The target is a type II toxin-antitoxin system RelE/ParE family toxin from Mucilaginibacter sp.

Target sequence: MAGRVILSAKAYADIDRIVEFNNNRNKSDIYSKKFIKSLYQQLKILENHKTVGIKIVEENIYVFIWDQYYIFYNLTGHDNVEISSIYHQKENVSR

Starting binder sequence: MSLKKIKKMKRELYKELAKRFPDNKKFFKKQVKLIKEDDDDLDDDELAEINSKVEKQLKKMGVNPLDDPELMDFIIDLQASQ

Predicted starting complex, target first:
Amino acid sequence: MAGRVILSAKAYADIDRIVEFNNNRNKSDIYSKKFIKSLYQQLKILENHKTVGIKIVEENIYVFIWDQYYIFYNLTGHDNVEISSIYHQKENVSR
Amino acid sequence: MSLKKIKKMKRELYKELAKRFPDNKKFFKKQVKLIKEDDDDLDDDELAEINSKVEKQLKKMGVNPLDDPELMDFIIDLQASQ
Repeated sequence: MAGRVILSAKAYADIDRIVEFNNNRNKSDIYSKKFIKSLYQQLKILENHKTVGIKIVEENIYVFIWDQYYIFYNLTGHDNVEISSIYHQKENVSR
Repeated sequence: MSLKKIKKMKRELYKELAKRFPDNKKFFKKQVKLIKEDDDDLDDDELAEINSKVEKQLKKMGVNPLDDPELMDFIIDLQASQ
């Protein structure tokens, strides 16, 4: 059976953080709608290609990079993909 | 972002699933009742369990929201709103 993509509570909170930031900055939800639509397109890619991300071996987690975002996910039982967190690249940039 | 806001979003989604899939209305309405936005005792793990049951039910029904344009439009609008 084909597995599904599951968003964790943290992932939902991350999406809301990004949405709230952009809505407040832009005084509009237009960009947030585009962001969410594009995000779910990436989730469909992950559903179909579960190992396309870069595996961080010691943490047993994958990182998928799309546009300016990191999507952290792990593979759970029976081909499911759990999205653990989502960050903008500026949030993860190291010096 | 608060757990209360996530609960509200999930309740609205599951209410919509009850409307769109009337053969499974009782199941989805039960999940809505379990997700009270003002229920301080419902933690992240308990919400995740309810969400997992919904995902399993959708899989049994052959419904994948990622493949349903009208449901995706609803989800996008729901998540983009403040």

None of these binders has been made or tested, and all structures and binding effects are predictions.

With the binder substitutions N to R at position 64, Q to E at 79 and Q to R at 82 in place, predicted binding falls sharply. In the starting design, which remains the running best, N64 hydrogen-bonds to target E47 and rests against target R4, while Q79 hydrogen-bonds to target Y40. The variant cannot be placed reliably, so its contacts are unknown, although R64 might be repelled by target R4.

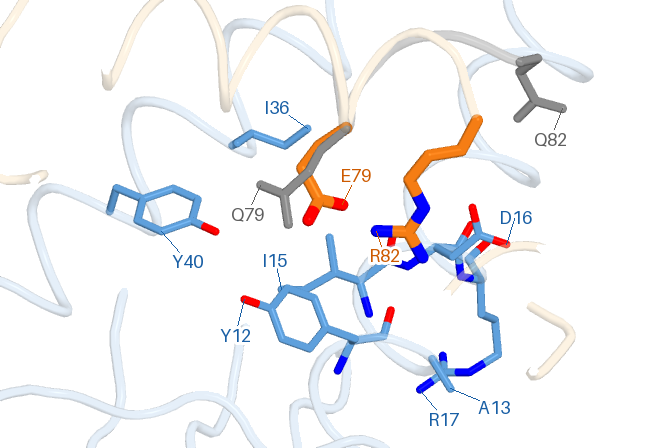
Q to E at 79 and Q to R at 82, overlaid on the earlier pose near target Y12, D16 and Y40, with old side chains gray, new ones orange and target residues blue. These views use one predicted model apiece and draw its polar contacts as dashes; the text follows the consensus of the predictions, so the two can differ.

Per the model, binding after K to E at position 59, P to A at 65 and L to K at 66 moves far downward relative to the running best. Binder K59 had hydrogen-bonded to the backbone of target A2, and L66 had nestled against target Y40, L43 and K44. The new pose is uncertain, but glutamate lacks lysine's hydrogen-bond donor, and a charge may suit the leucine's site poorly.

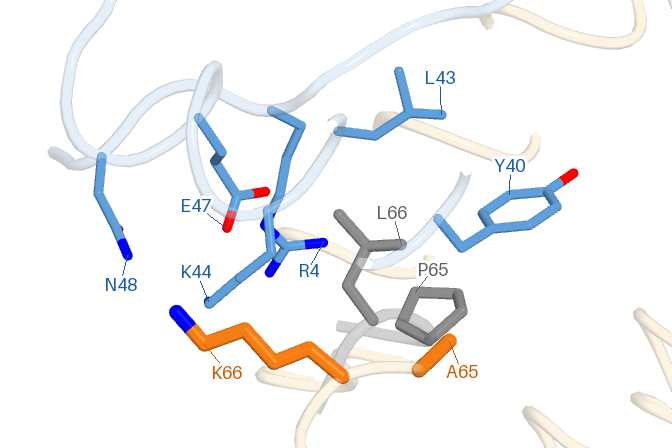
L to K at 66 and P to A at 65, overlaid on the earlier pose near target R4, Y40, L43 and K44.

The variant with M to Q at position 9, N to L at 64 and Q to M at 79 is expected to leave the binder less able to bind the target. The original side chains met target Y12, R4 and E47, and Y40, respectively. Without a dependable pose, the decline cannot be traced to any one substitution.

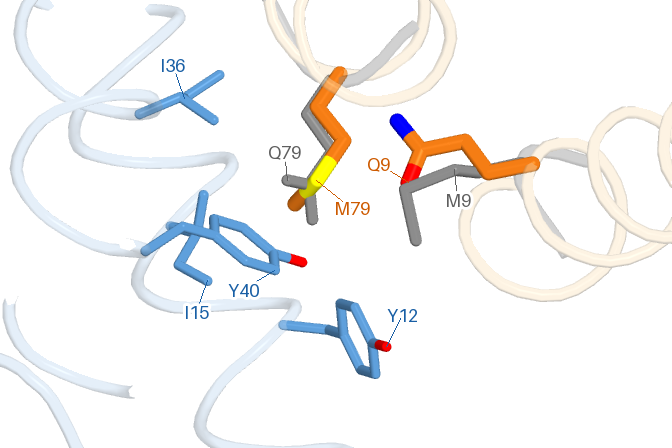
Q to M at 79 and M to Q at 9, with target Y12, I15, I36 and Y40.

With I to L at position 6, M to Y at 9 and M to Y at 72 in place, computed binding falls. Binder I6 and M9 had leaned on target Y12, and M72 on target Y40. The added rings may crowd these tyrosines, but the binding mode is unresolved.

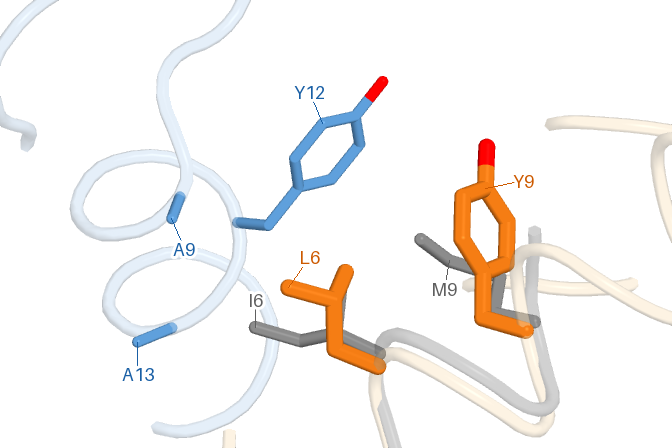
I to L at 6 and M to Y at 9, with target A9, Y12 and A13.

Per the model, binding after D to E at position 44, N to I at 51 and Q to M at 79 moves upward, making this the running best. In the binder's fourth helix, M79 gives up the hydrogen bond to target Y40 but lies against target Y12, I15, I36 and Y40, a nonpolar patch suited to a flexible, hydrophobic side chain. Binder E44 settles on target A9, which D44 only grazed, and I51 makes no lasting contact. M79 is a plausible contributor, but it is not isolated, and it also appeared in an earlier, unfavorable combination.

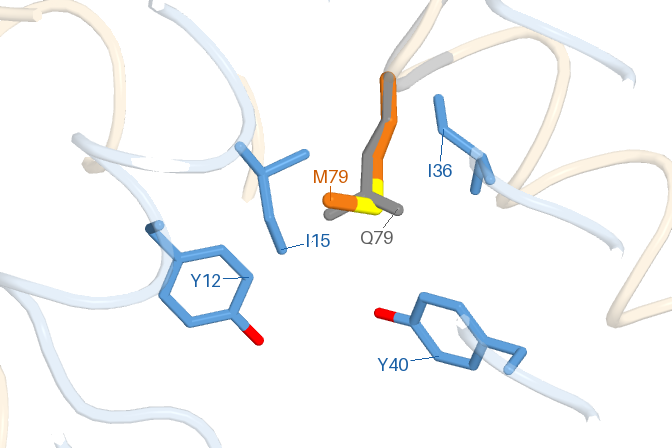
Q to M at 79, with target Y12, I15, I36 and Y40.

The variant with K to I at position 10 is predicted to leave the binder far better able to bind the target, and becomes the running best. This first-helix position loses its hydrogen bond to target Y12 but stays against the ring. Binder I51 now reaches target A9 and Y12, and L66 reaches target E47, while M79 slips off target I15. Replacing a charge with a compact hydrophobic group probably lets the first and third helices close around the tyrosine.

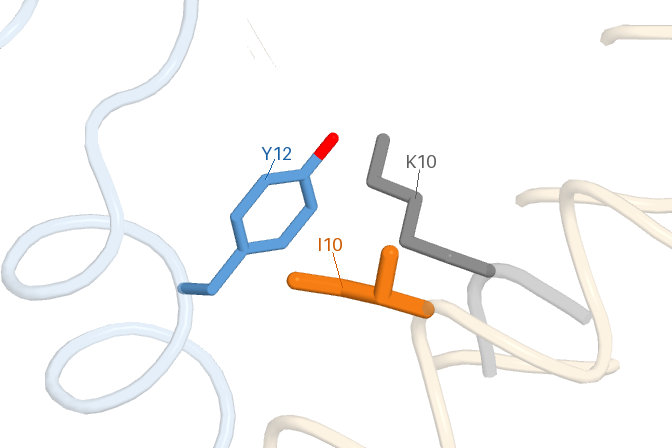
K to I at 10, with target Y12.

With I to W at position 6, E to Y at 44 and N to Q at 64 in place, modelled binding drops steeply. Binder I6 had fitted against target Y12 and A13, E44 against target A9, and N64 between target R4 and E47. No trustworthy pose emerges, though the large aromatics may simply lack room.

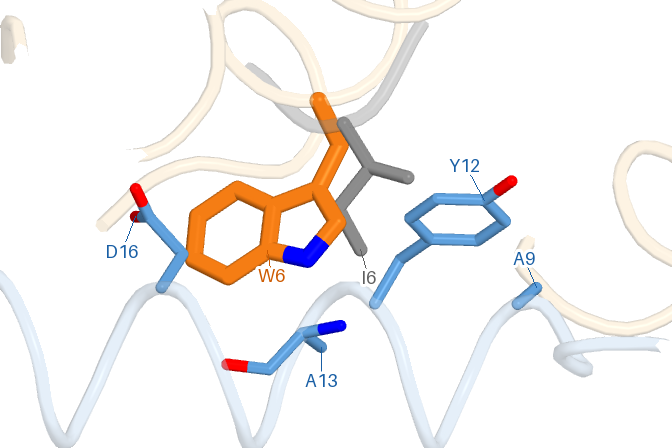
I to W at 6, with target A9, Y12, A13 and D16.

Per the model, binding after M to L at position 9 moves neither appreciably up nor down. Leucine covers target Y12 as methionine does, and binder M79 regains target I15. Either hydrophobic side chain appears adequate, and the running best keeps M9.

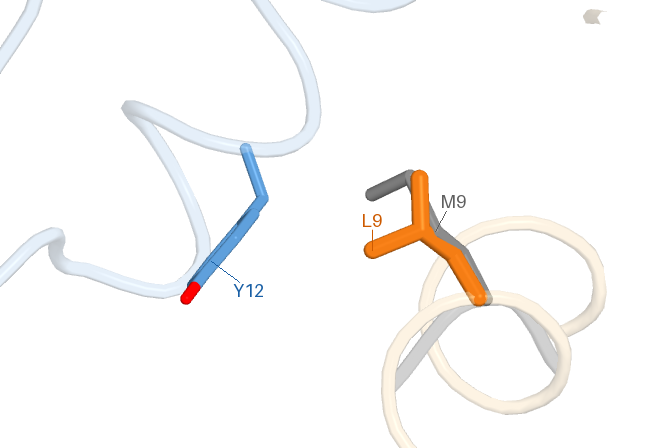
M to L at 9, with target Y12.

The variant with K to R at position 5, G to K at 62 and I to L at 76 is expected to bind the target less well. Binder R5 keeps the salt bridges to target D16 and E20 but no longer packs against D16, and position 62 still only brushes target R4. Binder L76 retains target K33 and K37 but loses I36, so isoleucine's shape may fit this surface better.

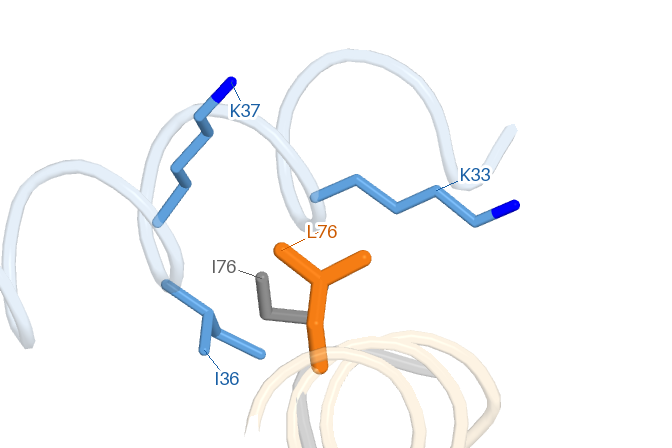
I to L at 76, with target K33, I36 and K37.

With I to Q at position 10 in place, predicted binding falls. Glutamine still touches target Y12, and binder M79 regains target I15, but K5 loses its salt bridge to target E20. Together with the earlier lysine result, this suggests that the ring prefers a nonpolar neighbor here.

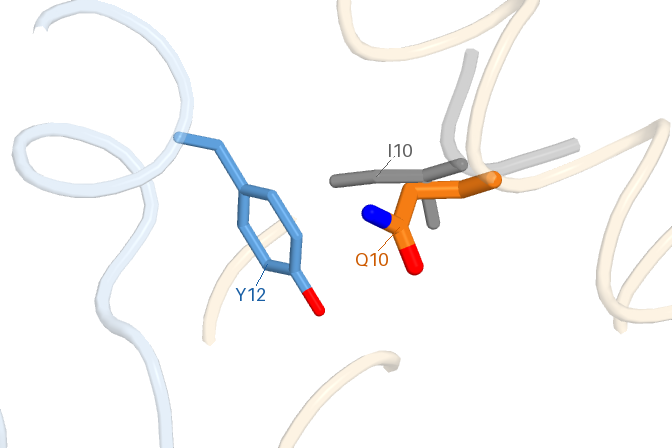
I to Q at 10, with target Y12.

Per the model, binding after I to F at position 6 moves far downward. Phenylalanine keeps target Y12 and trades target A13 for A9. Binder E44 and I51 both lose target A9, and I51 also loses Y12, although M79 picks up target I15. The bulkier ring seems to wedge the third helix away from the target.

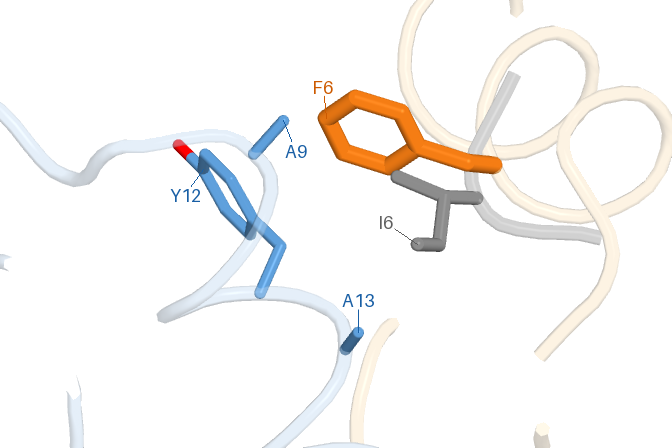
I to F at 6, with target A9, Y12 and A13.

The variant with K to G at position 5, E to R at 44 and E to R at 55 is predicted to leave the binder much less able to bind. Glycine cannot form K5's salt bridges to target D16 and E20, and the arginines reverse the charge of residues that rested on target A9 and I6. The pose is too uncertain to show which change matters.

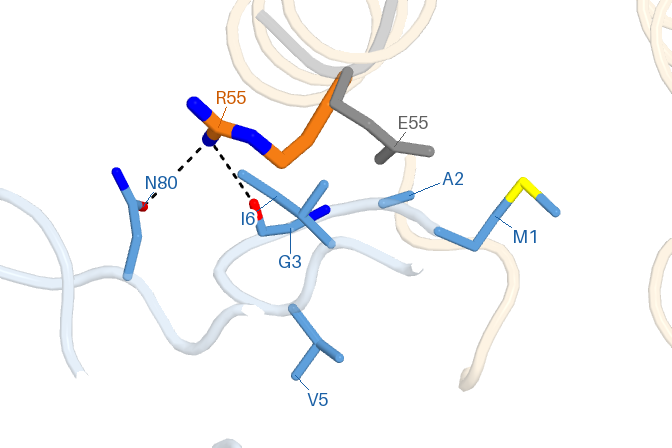
E to R at 55, with target A2, G3, V5, I6 and N80.

With N to Y at position 64, D to E at 77 and Q to T at 82 in place, computed binding declines. Binder Y64 stays against target R4 but forfeits the hydrogen bond to target E47, from which L66 and D67 also withdraw. Binder E77 keeps the salt bridge to target K33 but approaches the like-charged target D29. These costs apparently outweigh a new hydrogen bond from binder T82 to target D16 and a salt bridge from binder E55 to target R4.

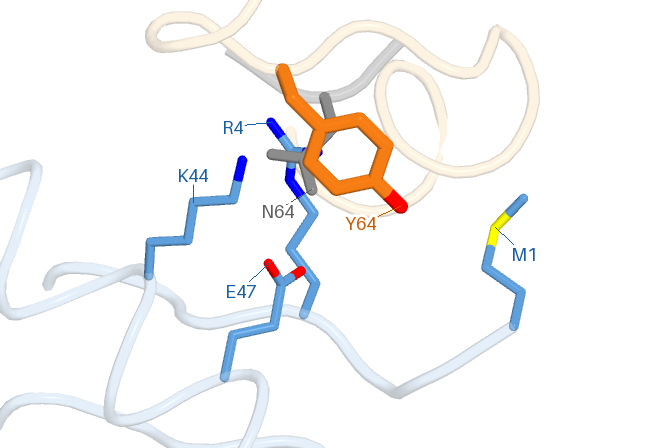
N to Y at 64, with target R4, K44 and E47.

Per the model, binding after L to V at position 58 moves steeply downward. Leucine only skims target R4, and valine makes no persistent contact, which does not explain so large an effect. L58 may instead support the binder's own fold at the end of its third helix.

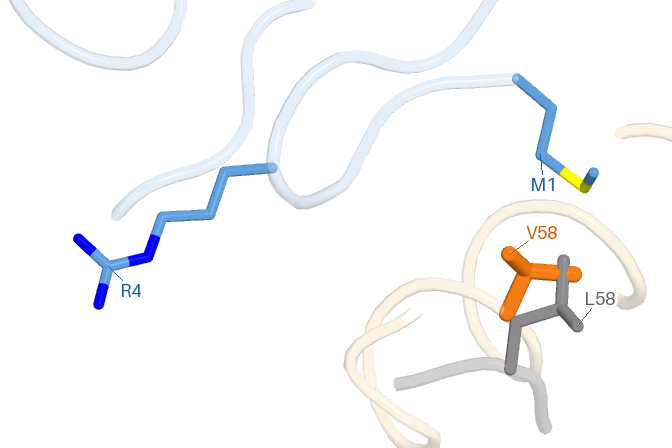
L to V at 58, with target M1 and R4.

The variant with M to L at position 72, I to N at 75 and A to G at 80 is expected to leave the binder better able to bind, and takes over as the running best. Binder L72 remains against target Y40, while N75 replaces packing with a hydrogen bond to that tyrosine. Binder G80 keeps the backbone hydrogen bond to target N23 but sheds target S32 and K33. Binder L13, L66 and M79 gain target Y12, V5 and I15, respectively, suggesting closer seating that cannot be credited to one substitution.

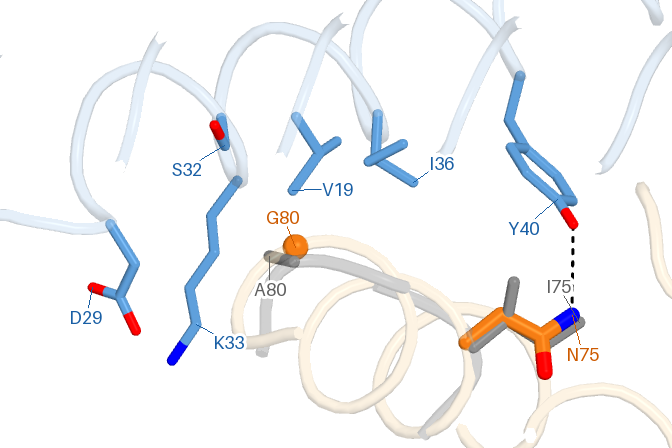
A to G at 80 and I to N at 75, with target S32, K33, I36 and Y40.

With K to R at position 5, K to R at 59 and G to L at 80 in place, modelled binding falls heavily. Binder R5 bridges to target D16 but not E20. Binder R59 adds contacts with target M1 and N80 but brings its charge near target R4. Binder L80 presses on target D29, S32, K33 and I36 and loses the hydrogen bond to target N23. Binder L13 and I51 leave target Y12, and E44 leaves target A9, as though the added bulk shifts the whole binder.

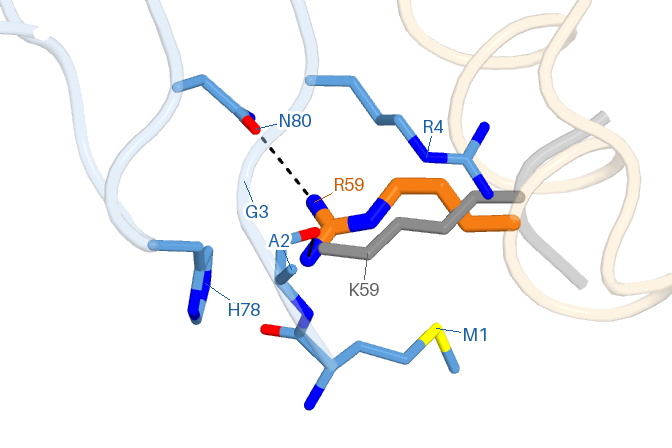
K to R at 59, with target M1, A2, R4 and N80.

Per the model, binding after L to A at position 66, N to I at 75 and M to I at 79 moves far downward. Binder A66 keeps only target K44, abandoning V5, Y40, L43 and E47, while binder I79 keeps only target I36. Binder I75 touches target Y40 without hydrogen-bonding. The lost hydrophobic coverage probably outweighs new contacts from binder P65 to target Y40 and binder S81 to target D29.

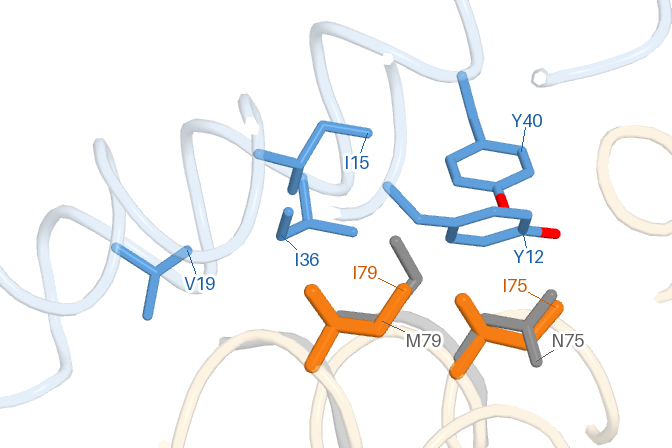
M to I at 79 and N to I at 75, with target Y12, I15, I36 and Y40.

The variant with E to W at position 55, D to E at 77 and G to Q at 80 is predicted to leave the binder far less able to bind. The original residues met target I6, K33 and N23, respectively. Every replacement is larger, so crowding is possible, but there is no reliable pose to confirm it.

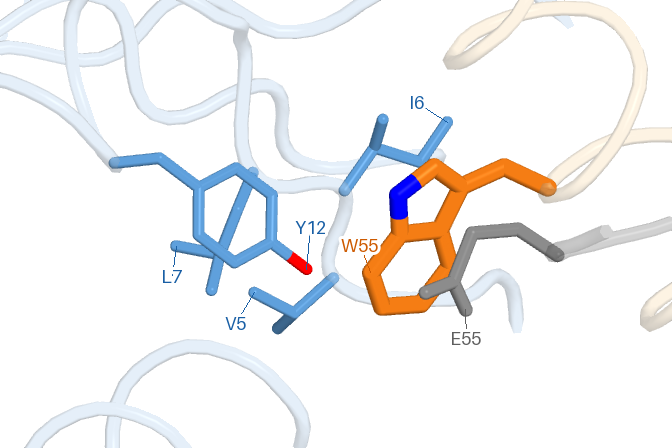
E to W at 55, with target V5, I6, L7 and Y12.

With I to M at position 10, K to E at 59 and G to A at 80 in place, predicted binding drops sharply. Binder M10 still meets target Y12, and A80 restores packing on target S32 and K33, but E59 loses the hydrogen bond to the backbone of target A2. Binder L13, L47 and L66 lose target Y12, A9 and E47, respectively. The lost hydrogen bond and looser packing may both contribute.

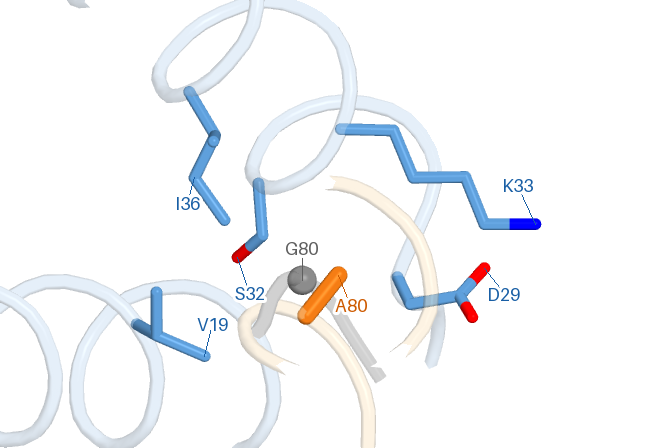
G to A at 80, with target D29, S32, K33 and I36.

The best design overall carries I10, E44, I51, L72, N75, M79 and G80 as its changes from the start. It is predicted to bind far better than the starting design, with a confidently modelled interface.

Final binder sequence: MSLKKIKKMIRELYKELAKRFPDNKKFFKKQVKLIKEDDDDLDEDELAEIISKVEKQLKKMGVNPLDDPELLDFNIDLMGSQ

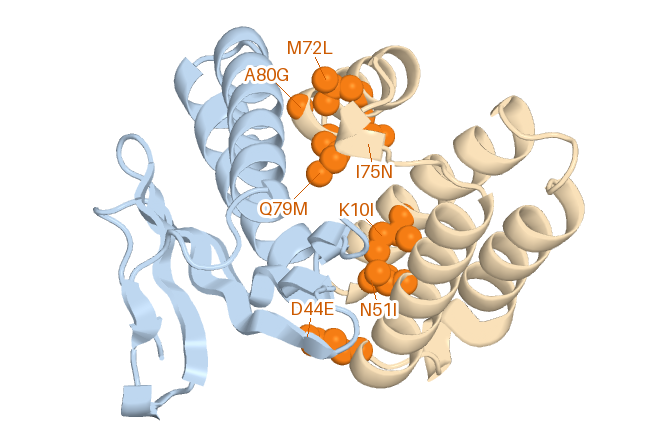
The final complex, with the target pale blue, the binder pale orange and side chains that differ from the start as orange spheres.

The predictions favor a binder that surrounds target Y12 with aliphatic side chains at positions 6, 9, 10, 13, 51 and 79. The clearest preferences are isoleucine over lysine or glutamine at 10 and over phenylalanine at 6, while 9 accepts methionine or leucine. Around target I36 and Y40, the favored design uses L66, L72, I76 and the long, flexible M79, with N75 as a hydrogen-bond partner. Its polar anchors pair binder K5 with target D16 and E20, K59 with the target A2 backbone, N64 with target E47, D67 with target K44, and D77 with target K33. The backbones of binder V63 and G80 hold target R4 and N23. The predictions argue against aromatic bulk at 6 and shortening L58 and, less certainly because these changes came in combinations, against shrinking L66, reversing the charge at 59, replacing N64 or placing a large side chain at 80.